# Side-chain replacements in a minibinder against an IPExxxVDY family protein

The target is an IPExxxVDY family protein, or possibly one domain of it.

Target sequence: MNKTYLKLSLDLDFVLIAITASLKDYVLCHKINTSLNFGFEKIDDHEVYFNIDEEPLAFSKYYFFVEQGEIEYYLINNRNAEGFLIPEMNKVDFFMIIHQYIDKEDLNFIIGGLNKLADIQVAAQIEPSKLRSKENLIM

Starting binder sequence: HPYPSVPRSAHIKVMANKIIDHVENGDKDEDKFQRMAGVLLAVLPQLPDDDDDEEADALLARAKAYIAARQ

Predicted complex (target, then binder):
Amino acid sequence: MNKTYLKLSLDLDFVLIAITASLKDYVLCHKINTSLNFGFEKIDDHEVYFNIDEEPLAFSKYYFFVEQGEIEYYLINNRNAEGFLIPEMNKVDFFMIIHQYIDKEDLNFIIGGLNKLADIQVAAQIEPSKLRSKENLIM
Amino acid sequence: HPYPSVPRSAHIKVMANKIIDHVENGDKDEDKFQRMAGVLLAVLPQLPDDDDDEEADALLARAKAYIAARQ
């Protein structure tokens, strides 16, 4: 089965936020935690196999769980020394992924809060289904 | 259940206003301008296709005009 058929079967029921910021991943994490009252913590890297015969690419990943609503937040670096998690979006530095229901007012608060940070150029919600490399965002 | 989404027009307004404000406030940081311009152009095709908004269209056109003037 090739990747095209797998993409059609993927569960893309999550919120995806593209973030552009000239910051190291751990600096962005700290700024989000302090400004938005989040609790992102570093977890094991997100590993993606672009070629079956080669080592996976690893991208730094942060996690924050909110018991109220059982909401899972991920913050993932779009680049490492060897390439991009989502190569077609190489102007994007980080992705935030939100699993479980988040109401529109909370989502507006997050995106609005991110965009108010001086070191973040843009934060925007994008459609995961429009990405060619969308299977790389399955957590 | 479907996930919530922030409307296309809201994202356009935020991105376009950042570029417009940069230029109109006289900010000379060209690298910052080019980064904001690059991400706007890259993200725009990936936004939800969920509304039409005349104000957002006008802001986008203004931002694109500033981008074109610096090319």
């Amino acid at each position: 089965m090739n990747k095209t058929y797998l993409k059609l079967s993927l569960d893309l029921d999550f919120v995806l936020i593209a973030i552009t910021a000239s910051l190291k991943d751990y600096v962005l994490c700290h700024k989000i935690n302090t400004s938005l009252n989040f609790g992102f913590e570093k977890i094991d890297d997100h590993e993606v196999y672009f070629n079956i015969d080669e080592e996976p690419l690893a991208f730094s990943k942060y996690y924050f769980f909110v018991e109220q609503g059982e909401i899972e937040y991920y913050l993932i670096n779009n680049r490492n020394a060897e390439g991009f998690l989502i190569p077609e979006m190489n102007k994007v530095d980080f992705f935030m992924i939100i699993h479980q229901y988040i109401d529109k007012e909370d989502l507006n608060f997050i995106i609005g809060g991110l965009n108010k940070l001086a070191d973040i150029q843009v934060a925007a919600q994008i459609e995961p289904s429009k990405l060619r490399s969308k299977e790389n965002l399955i957590m | 259940h479907p996930y919530p989404s922030v409307p296309r027009s809201a994202h356009i307004k935020v991105m376009a206003n950042k570029i417009i404000d940069h230029v109109e406030n006289g900010d000379k940081d060209e690298d910052k301008f080019q980064r904001m311009a690059g991400v706007l152009l890259a993200v725009l095709p990936q936004l939800p296709d969920d509304d039409d908004d005349e104000e957002a269209d006008a802001l986008l056109a203004r931002a694109k005009a500033y981008i074109a003037a610096r090319q």

All structures and binding changes here are computed predictions, not laboratory measurements.

## The binder's N-terminal loop and helix 1

Step 1. Binder P7, in the N-terminal loop, only grazes target K104. Is predicted binding weaker or stronger with P7->Y?

Result: Neither, so the starting design remains the running best. The tyrosine rests against K104, and binder S5 gains a backbone hydrogen bond to that lysine, but binder P4 loses target Y101. The gains and losses may cancel.

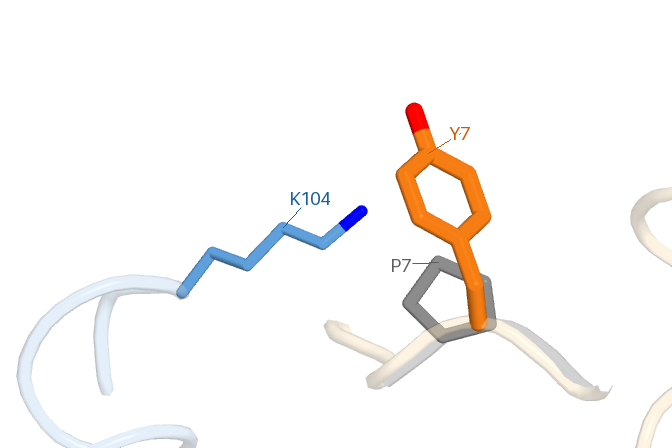
P7->Y beside target K104, with the old side chain gray, the new one orange and target residues blue. In every panel, a dashed line is a polar contact in that particular model; some don't hold up in repeat predictions, and the text doesn't count them.

Step 2. Binder P2, in the same loop, has no steady contact with the target. Would P2->T change predicted binding relative to the running best?

Result: Yes, the binder is predicted to bind far more strongly, and T2 is carried forward. It lies against target D13 and hydrogen-bonds to it through both side chain and backbone. Threonine offers a hydroxyl and a backbone NH, donors that proline lacks, which probably suits this acidic residue.

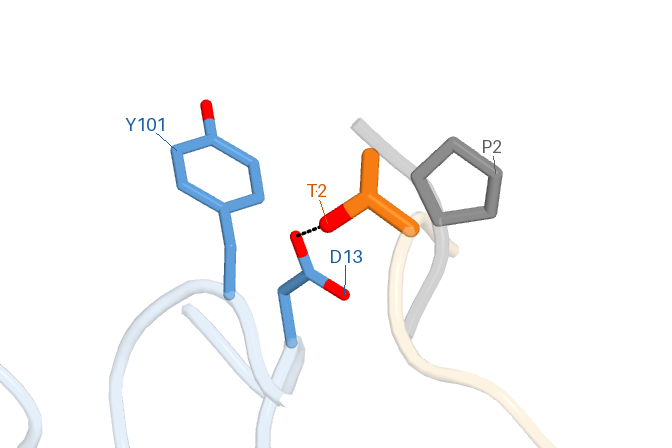
P2->T with target D13 and Y101.

Step 3. Binder V6 touches L107 and I111 on a target helix, and its backbone hydrogen-bonds to target Q125. What does V6->I do to predicted affinity?

Result: It raises it, and I6 joins the running best. Isoleucine keeps L107 and the backbone bond while exchanging I111 for target K104 and N108. Its extra carbon may improve the fit against the helix in this particular design.

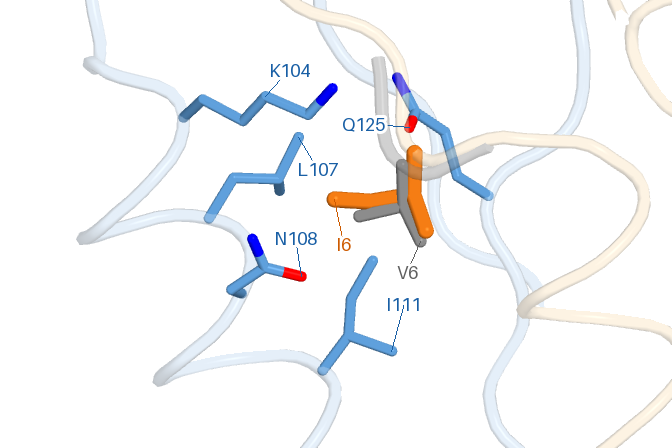
V6->I with target K104, L107, N108, I111 and Q125.

Step 4. Binder I6 meets target K104, L107 and N108. Binder H11, in helix 1, touches target I111, A124 and Q125 and hydrogen-bonds to the Q125 backbone. Does I6->Y/H11->N favour or disfavour modelled binding?

Result: It strongly disfavours it, and the pair is dropped. Both hydrogen bonds to Q125 survive, but Y6 trades K104 and L107 for I111 and Q125, and N11 rests on A124 alone. Tyrosine may be too bulky or asparagine too short; the step cannot separate them.

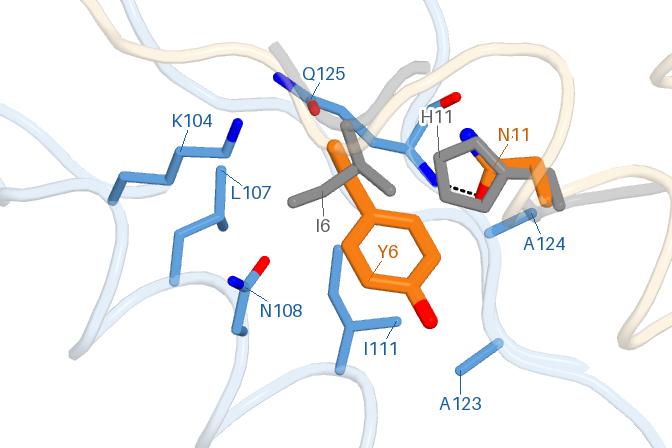
I6->Y/H11->N with target K104, L107, N108, I111, A124 and Q125.

Step 5. Binder V14, in helix 1, leans on target N115. For predicted binding, is V14->A an upgrade or a downgrade?

Result: A downgrade, so V14 stays. Alanine makes no steady target contact, presumably because a single methyl group cannot span the gap that valine fills.

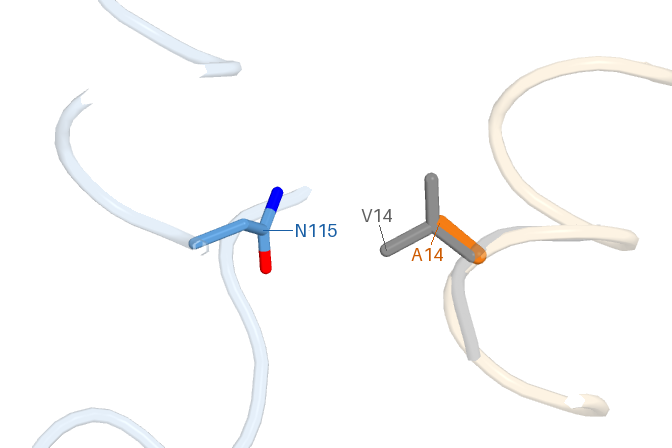
V14->A beside target N115.

## The two helices and their flanking loops

Step 6. Binder T2 hydrogen-bonds to target D13, while binder G38, in helix 2, just brushes target K91. Is the binder with T2->K/G38->S expected to bind more weakly or more strongly?

Result: Much more weakly, and neither replacement is kept. S38 settles against K91, but K2 loses the hydrogen bonds and scarcely reaches D13 despite its opposite charge. That loss is a plausible cause, although the replacements come together.

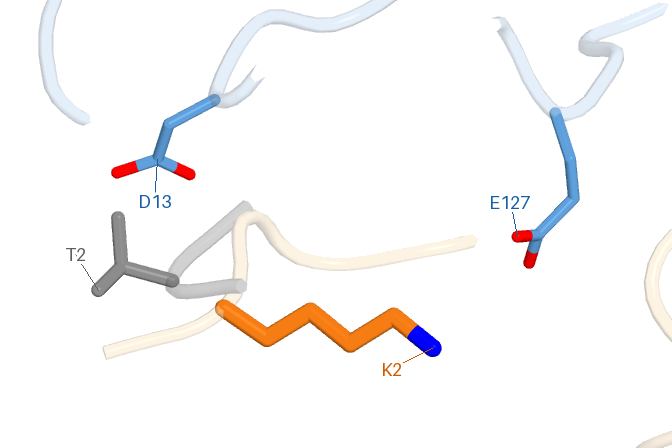
T2->K with target D13 and E127.

Step 7. Binder Q46, in the loop after helix 2, lies against target M89, I126, K130 and L131 and shares a backbone hydrogen bond with target E127. Would Q46->D alter modelled binding?

Result: Yes, it becomes far weaker, so Q46 stays. Aspartate touches only K130, the backbone bond disappears, and binder P48 also loses E127. In this design, a short charged side chain at a largely hydrophobic patch seems to unseat the loop.

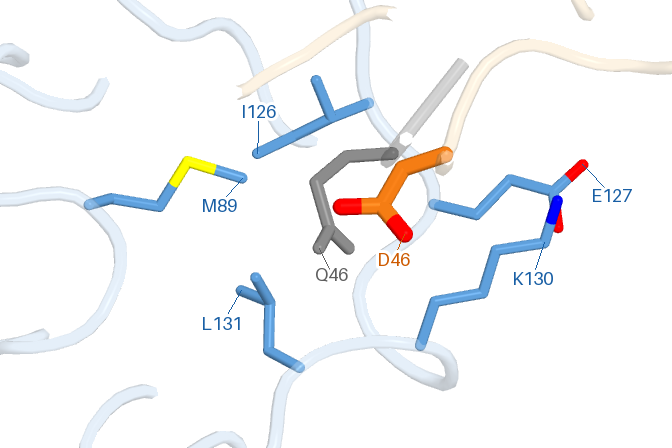
Q46->D with target M89, I126, E127, K130 and L131.

Step 8. Binder V14 still rests on target N115. What does V14->R do to computed affinity?

Result: It reduces it, and valine is retained. Arginine still touches N115, but binder K18 loses its close fit against target N115 and Q121, and its hydrogen bond shifts from the N115 backbone to the side chain. A long, positive residue one helical turn away may crowd or repel that lysine.

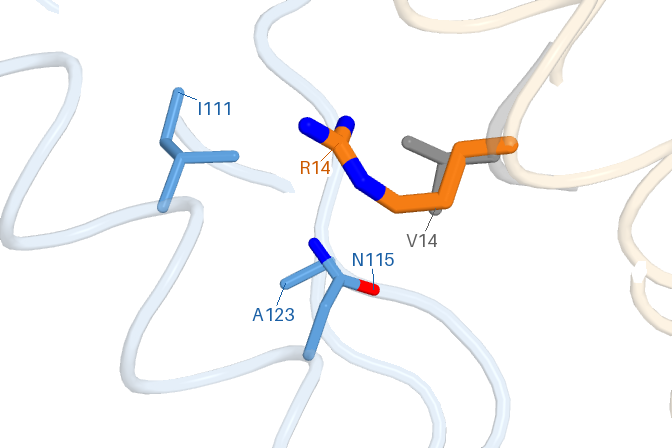
V14->R with target I111, N115 and A123.

Step 9. Binder V39, in helix 2, contacts T20 and V122 on the target's strands. Does V39->W favour or disfavour predicted binding?

Result: It disfavours it, and the running best stands. Tryptophan keeps those contacts and adds target A18, V92, A123 and A124. Touching more of the target is evidently not enough, and the large ring may prevent helix 2 from seating comfortably.

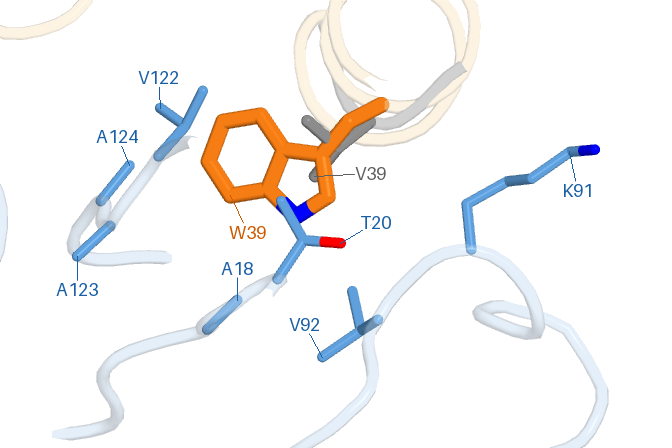
V39->W with target A18, T20, V92, V122, A123 and A124.

Step 10. Binder H11 touches target I111, A124 and Q125 and hydrogen-bonds to the Q125 backbone. Is H11->Q an upgrade or a downgrade for modelled binding?

Result: An upgrade, and Q11 is carried forward. Glutamine gives up I111 but keeps the rest. The contacts alone do not explain the gain, though a flexible amide, longer than that of asparagine, might reach the backbone at a better angle.

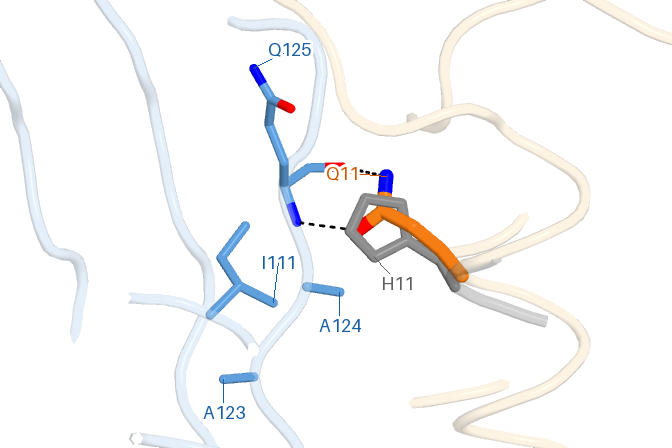
H11->Q with target I111, A123, A124 and Q125.

## Helix 2 and the loop that follows

Step 11. Binder G38 grazes target K91, and the backbone of binder L47 hydrogen-bonds to target K130. Is predicted binding weaker or stronger with G38->D/L47->E?

Result: Weaker, so both are discarded. D38 touches K91 without forming a salt bridge, and E47 has no steady target contact. Binder V39 and A42 also lose target T20 and K91 respectively, suggesting that helix 2 shifts. Either replacement could be responsible.

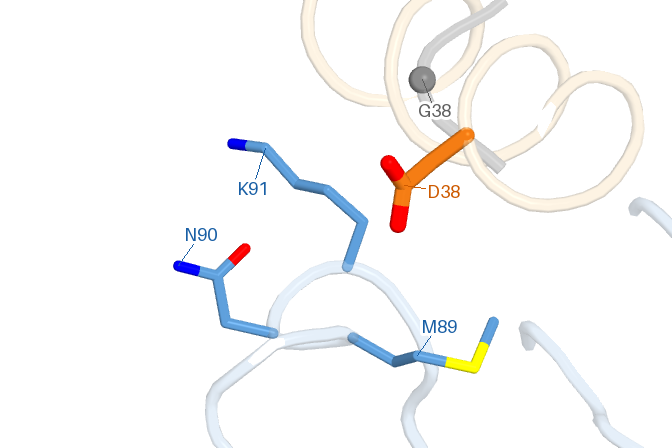
G38->D with target M89, N90 and K91.

Step 12. Binder R35, in helix 2, touches target T20, hydrogen-bonds to target A21, S22 and Q121, and forms a salt bridge with target D93. Would R35->Q make any difference to expected binding?

Result: Essentially none, and R35 stays. Glutamine keeps a hydrogen bond to S22 and contact with Q121 but loses the salt bridge. That charge pair may contribute little, as often happens when water competes for both partners.

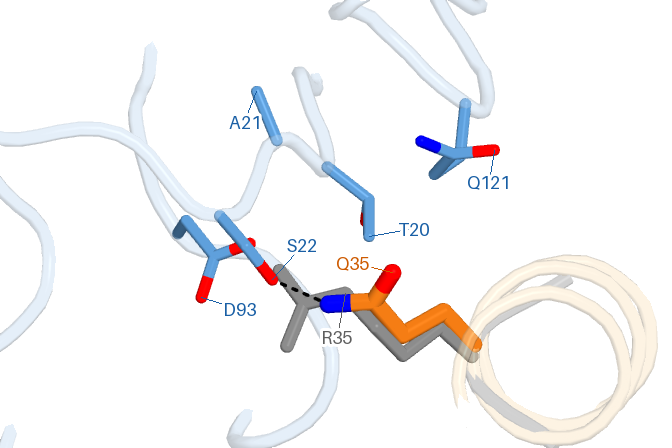
R35->Q with target T20, A21, S22, D93 and Q121.

Step 13. Binder V39 meets target T20 and V122, while binder Q46 covers target M89, I126, K130 and L131 and bonds to the E127 backbone. What does V39->G/Q46->V do to predicted affinity?

Result: It raises it, and both enter the running best. G39 only skims the target, whereas V46 preserves all the glutamine's contacts. Valine may suit the hydrophobic patch, or glycine may give helix 2 room to settle, but neither can be credited alone.

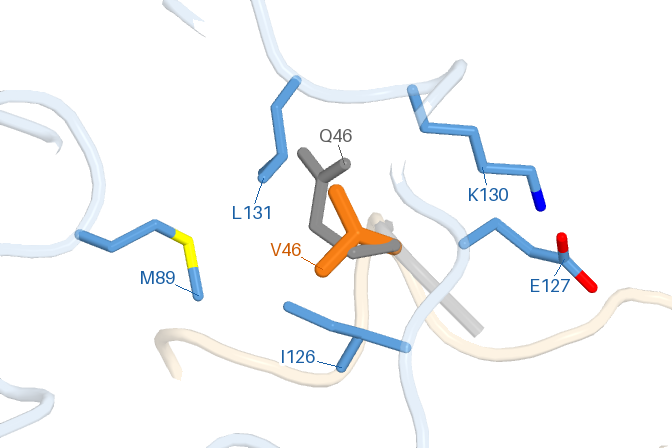
Q46->V with target M89, I126, E127, K130 and L131.

Step 14. Binder V46 now covers that same patch and holds the backbone bond to target E127. Does V46->D favour or disfavour computed binding?

Result: It does neither, and V46 is retained. Aspartate loses target M89 and L131 but, unlike in step 7, keeps I126 and the backbone bond. Binder D49 also gains a salt bridge with target K130. With G39 and Q11 now present, the loop apparently stays seated, which may matter more than the side chain itself.

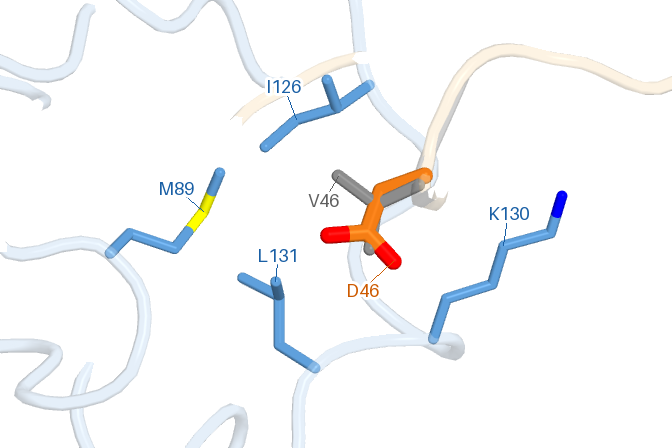
V46->D with target M89, I126, K130 and L131.

Step 15. Binder G38 lightly touches target K91, and binder P48, in the loop, rests on target E127. For predicted binding, is G38->S/P48->I an upgrade or a downgrade?

Result: Neither; it is a sideways move and is not kept. S38 meets K91, and I48 adds target Q125, to no evident benefit. Serine's acceptability here points toward T2->K as the trouble in step 6, without proving it.

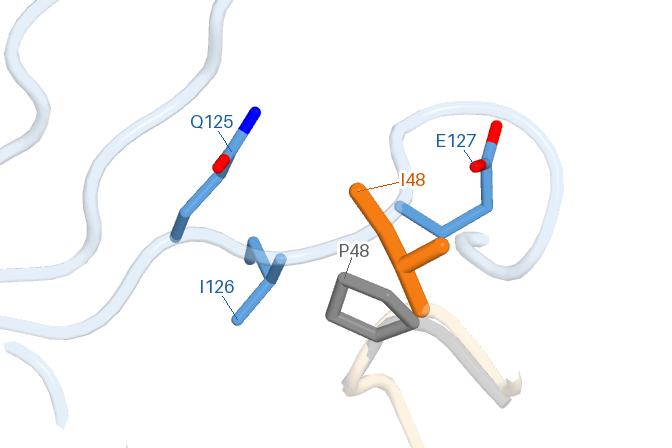
P48->I with target Q125, I126 and E127.

## The N-terminal loop and the face of helix 2

Step 16. Binder P4 lies against target I102, D103 and K104, with a backbone hydrogen bond to target Q125. Binder M36, in helix 2, touches target Q121. Is modelled binding weaker or stronger with P4->V/M36->I?

Result: Neither, and the running best is unchanged. V4 moves to target Y101 and L107 while keeping the backbone bond, and I36 still meets Q121. These nonpolar substitutes probably do much the same job as the originals.

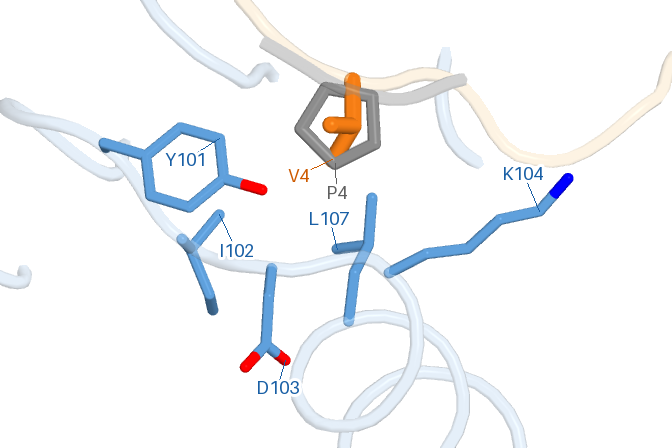
P4->V with target Y101, I102, D103, K104 and L107.

Step 17. Binder S5, in the N-terminal loop, makes only glancing contact with target K104, Q125 and E127. Would S5->H change predicted binding?

Result: No, not appreciably, so S5 stays. Histidine hydrogen-bonds to E127, but this may merely replace a similar bond to water.

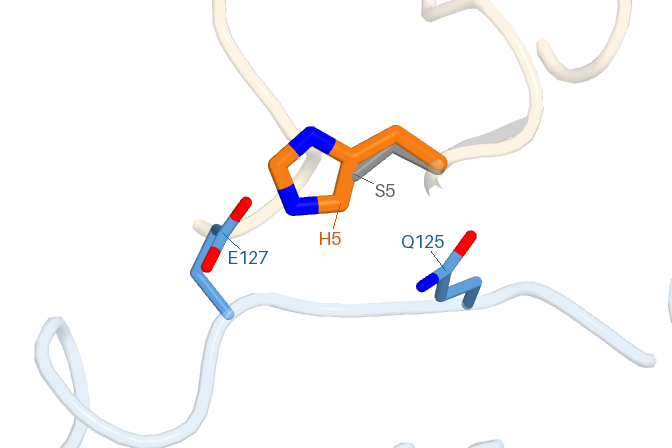
S5->H with target Q125 and E127.

Step 18. Binder I6 currently touches target L107 and N108 and keeps its backbone bond to target Q125. What does the reversion I6->V do to expected affinity?

Result: It leaves it about the same, and I6 is retained. Valine trades N108 for I111, keeping L107 and the bond. Isoleucine's advantage in step 3 thus seems to depend on the rest of the binder.

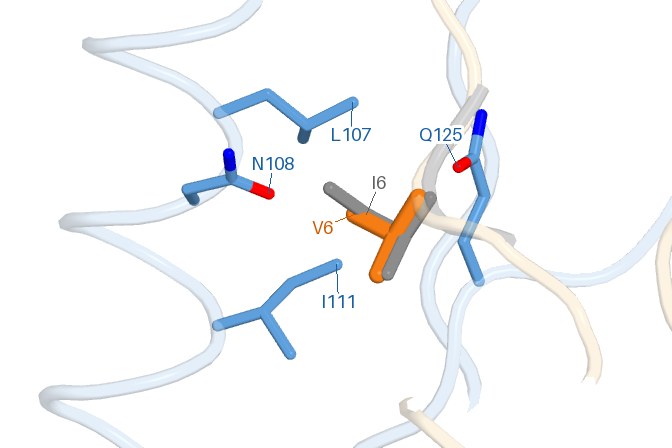
I6->V with target L107, N108, I111 and Q125.

Step 19. Binder G38 still only brushes target K91. Does G38->A favour or disfavour predicted binding?

Result: It does neither, and G38 stays. The added methyl group rests on K91, but a small contact with a flexible lysine probably offers little.

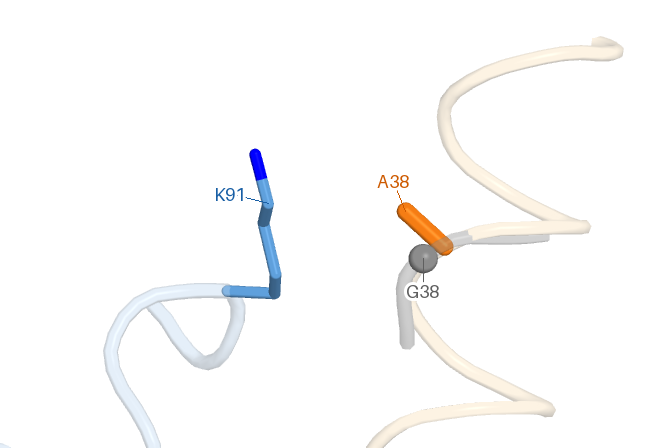
G38->A beside target K91.

## What the target wants from a binder

The best design overall comes from step 13 and carries P2->T/V6->I/H11->Q/V39->G/Q46->V. It is predicted to bind far better than the start, with a confidently modelled interface.

Final binder sequence: HTYPSIPRSAQIKVMANKIIDHVENGDKDEDKFQRMAGGLLAVLPVLPDDDDDEEADALLARAKAYIAARQ

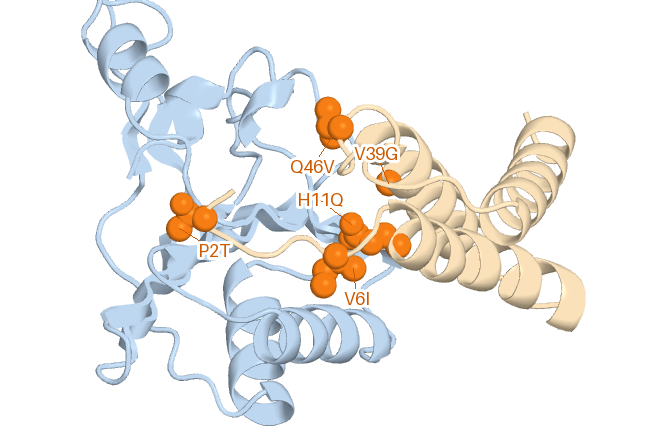
The whole final complex, with the target pale blue, the binder pale orange and side chains that differ from the start as orange spheres.

In the N-terminal loop, the predictions favor threonine at binder position 2, hydrogen-bonding to target D13, which gives the largest gain of any step. Position 6 suits a branched aliphatic residue against target L107, and the backbone at positions 4 and 6 holds target Q125.

In helix 1, they favor glutamine at 11, reaching the Q125 backbone, and valine at 14 against target N115, where both alanine and arginine do worse. Binder Y3, M15 and K18 also support the modelled interface but are never replaced.

In helix 2 and beyond, they favor glycine at 39 paired with valine at 46, with the loop's backbone bonded to target E127 and K130. They argue against tryptophan at 39 and the pairs I6->Y/H11->N, T2->K/G38->S and G38->D/L47->E. Aspartate at 46 is risky, being tolerated in one background and very costly in another. Extra contacts at binder positions 5, 7, 38 and 48 bring no predicted gain.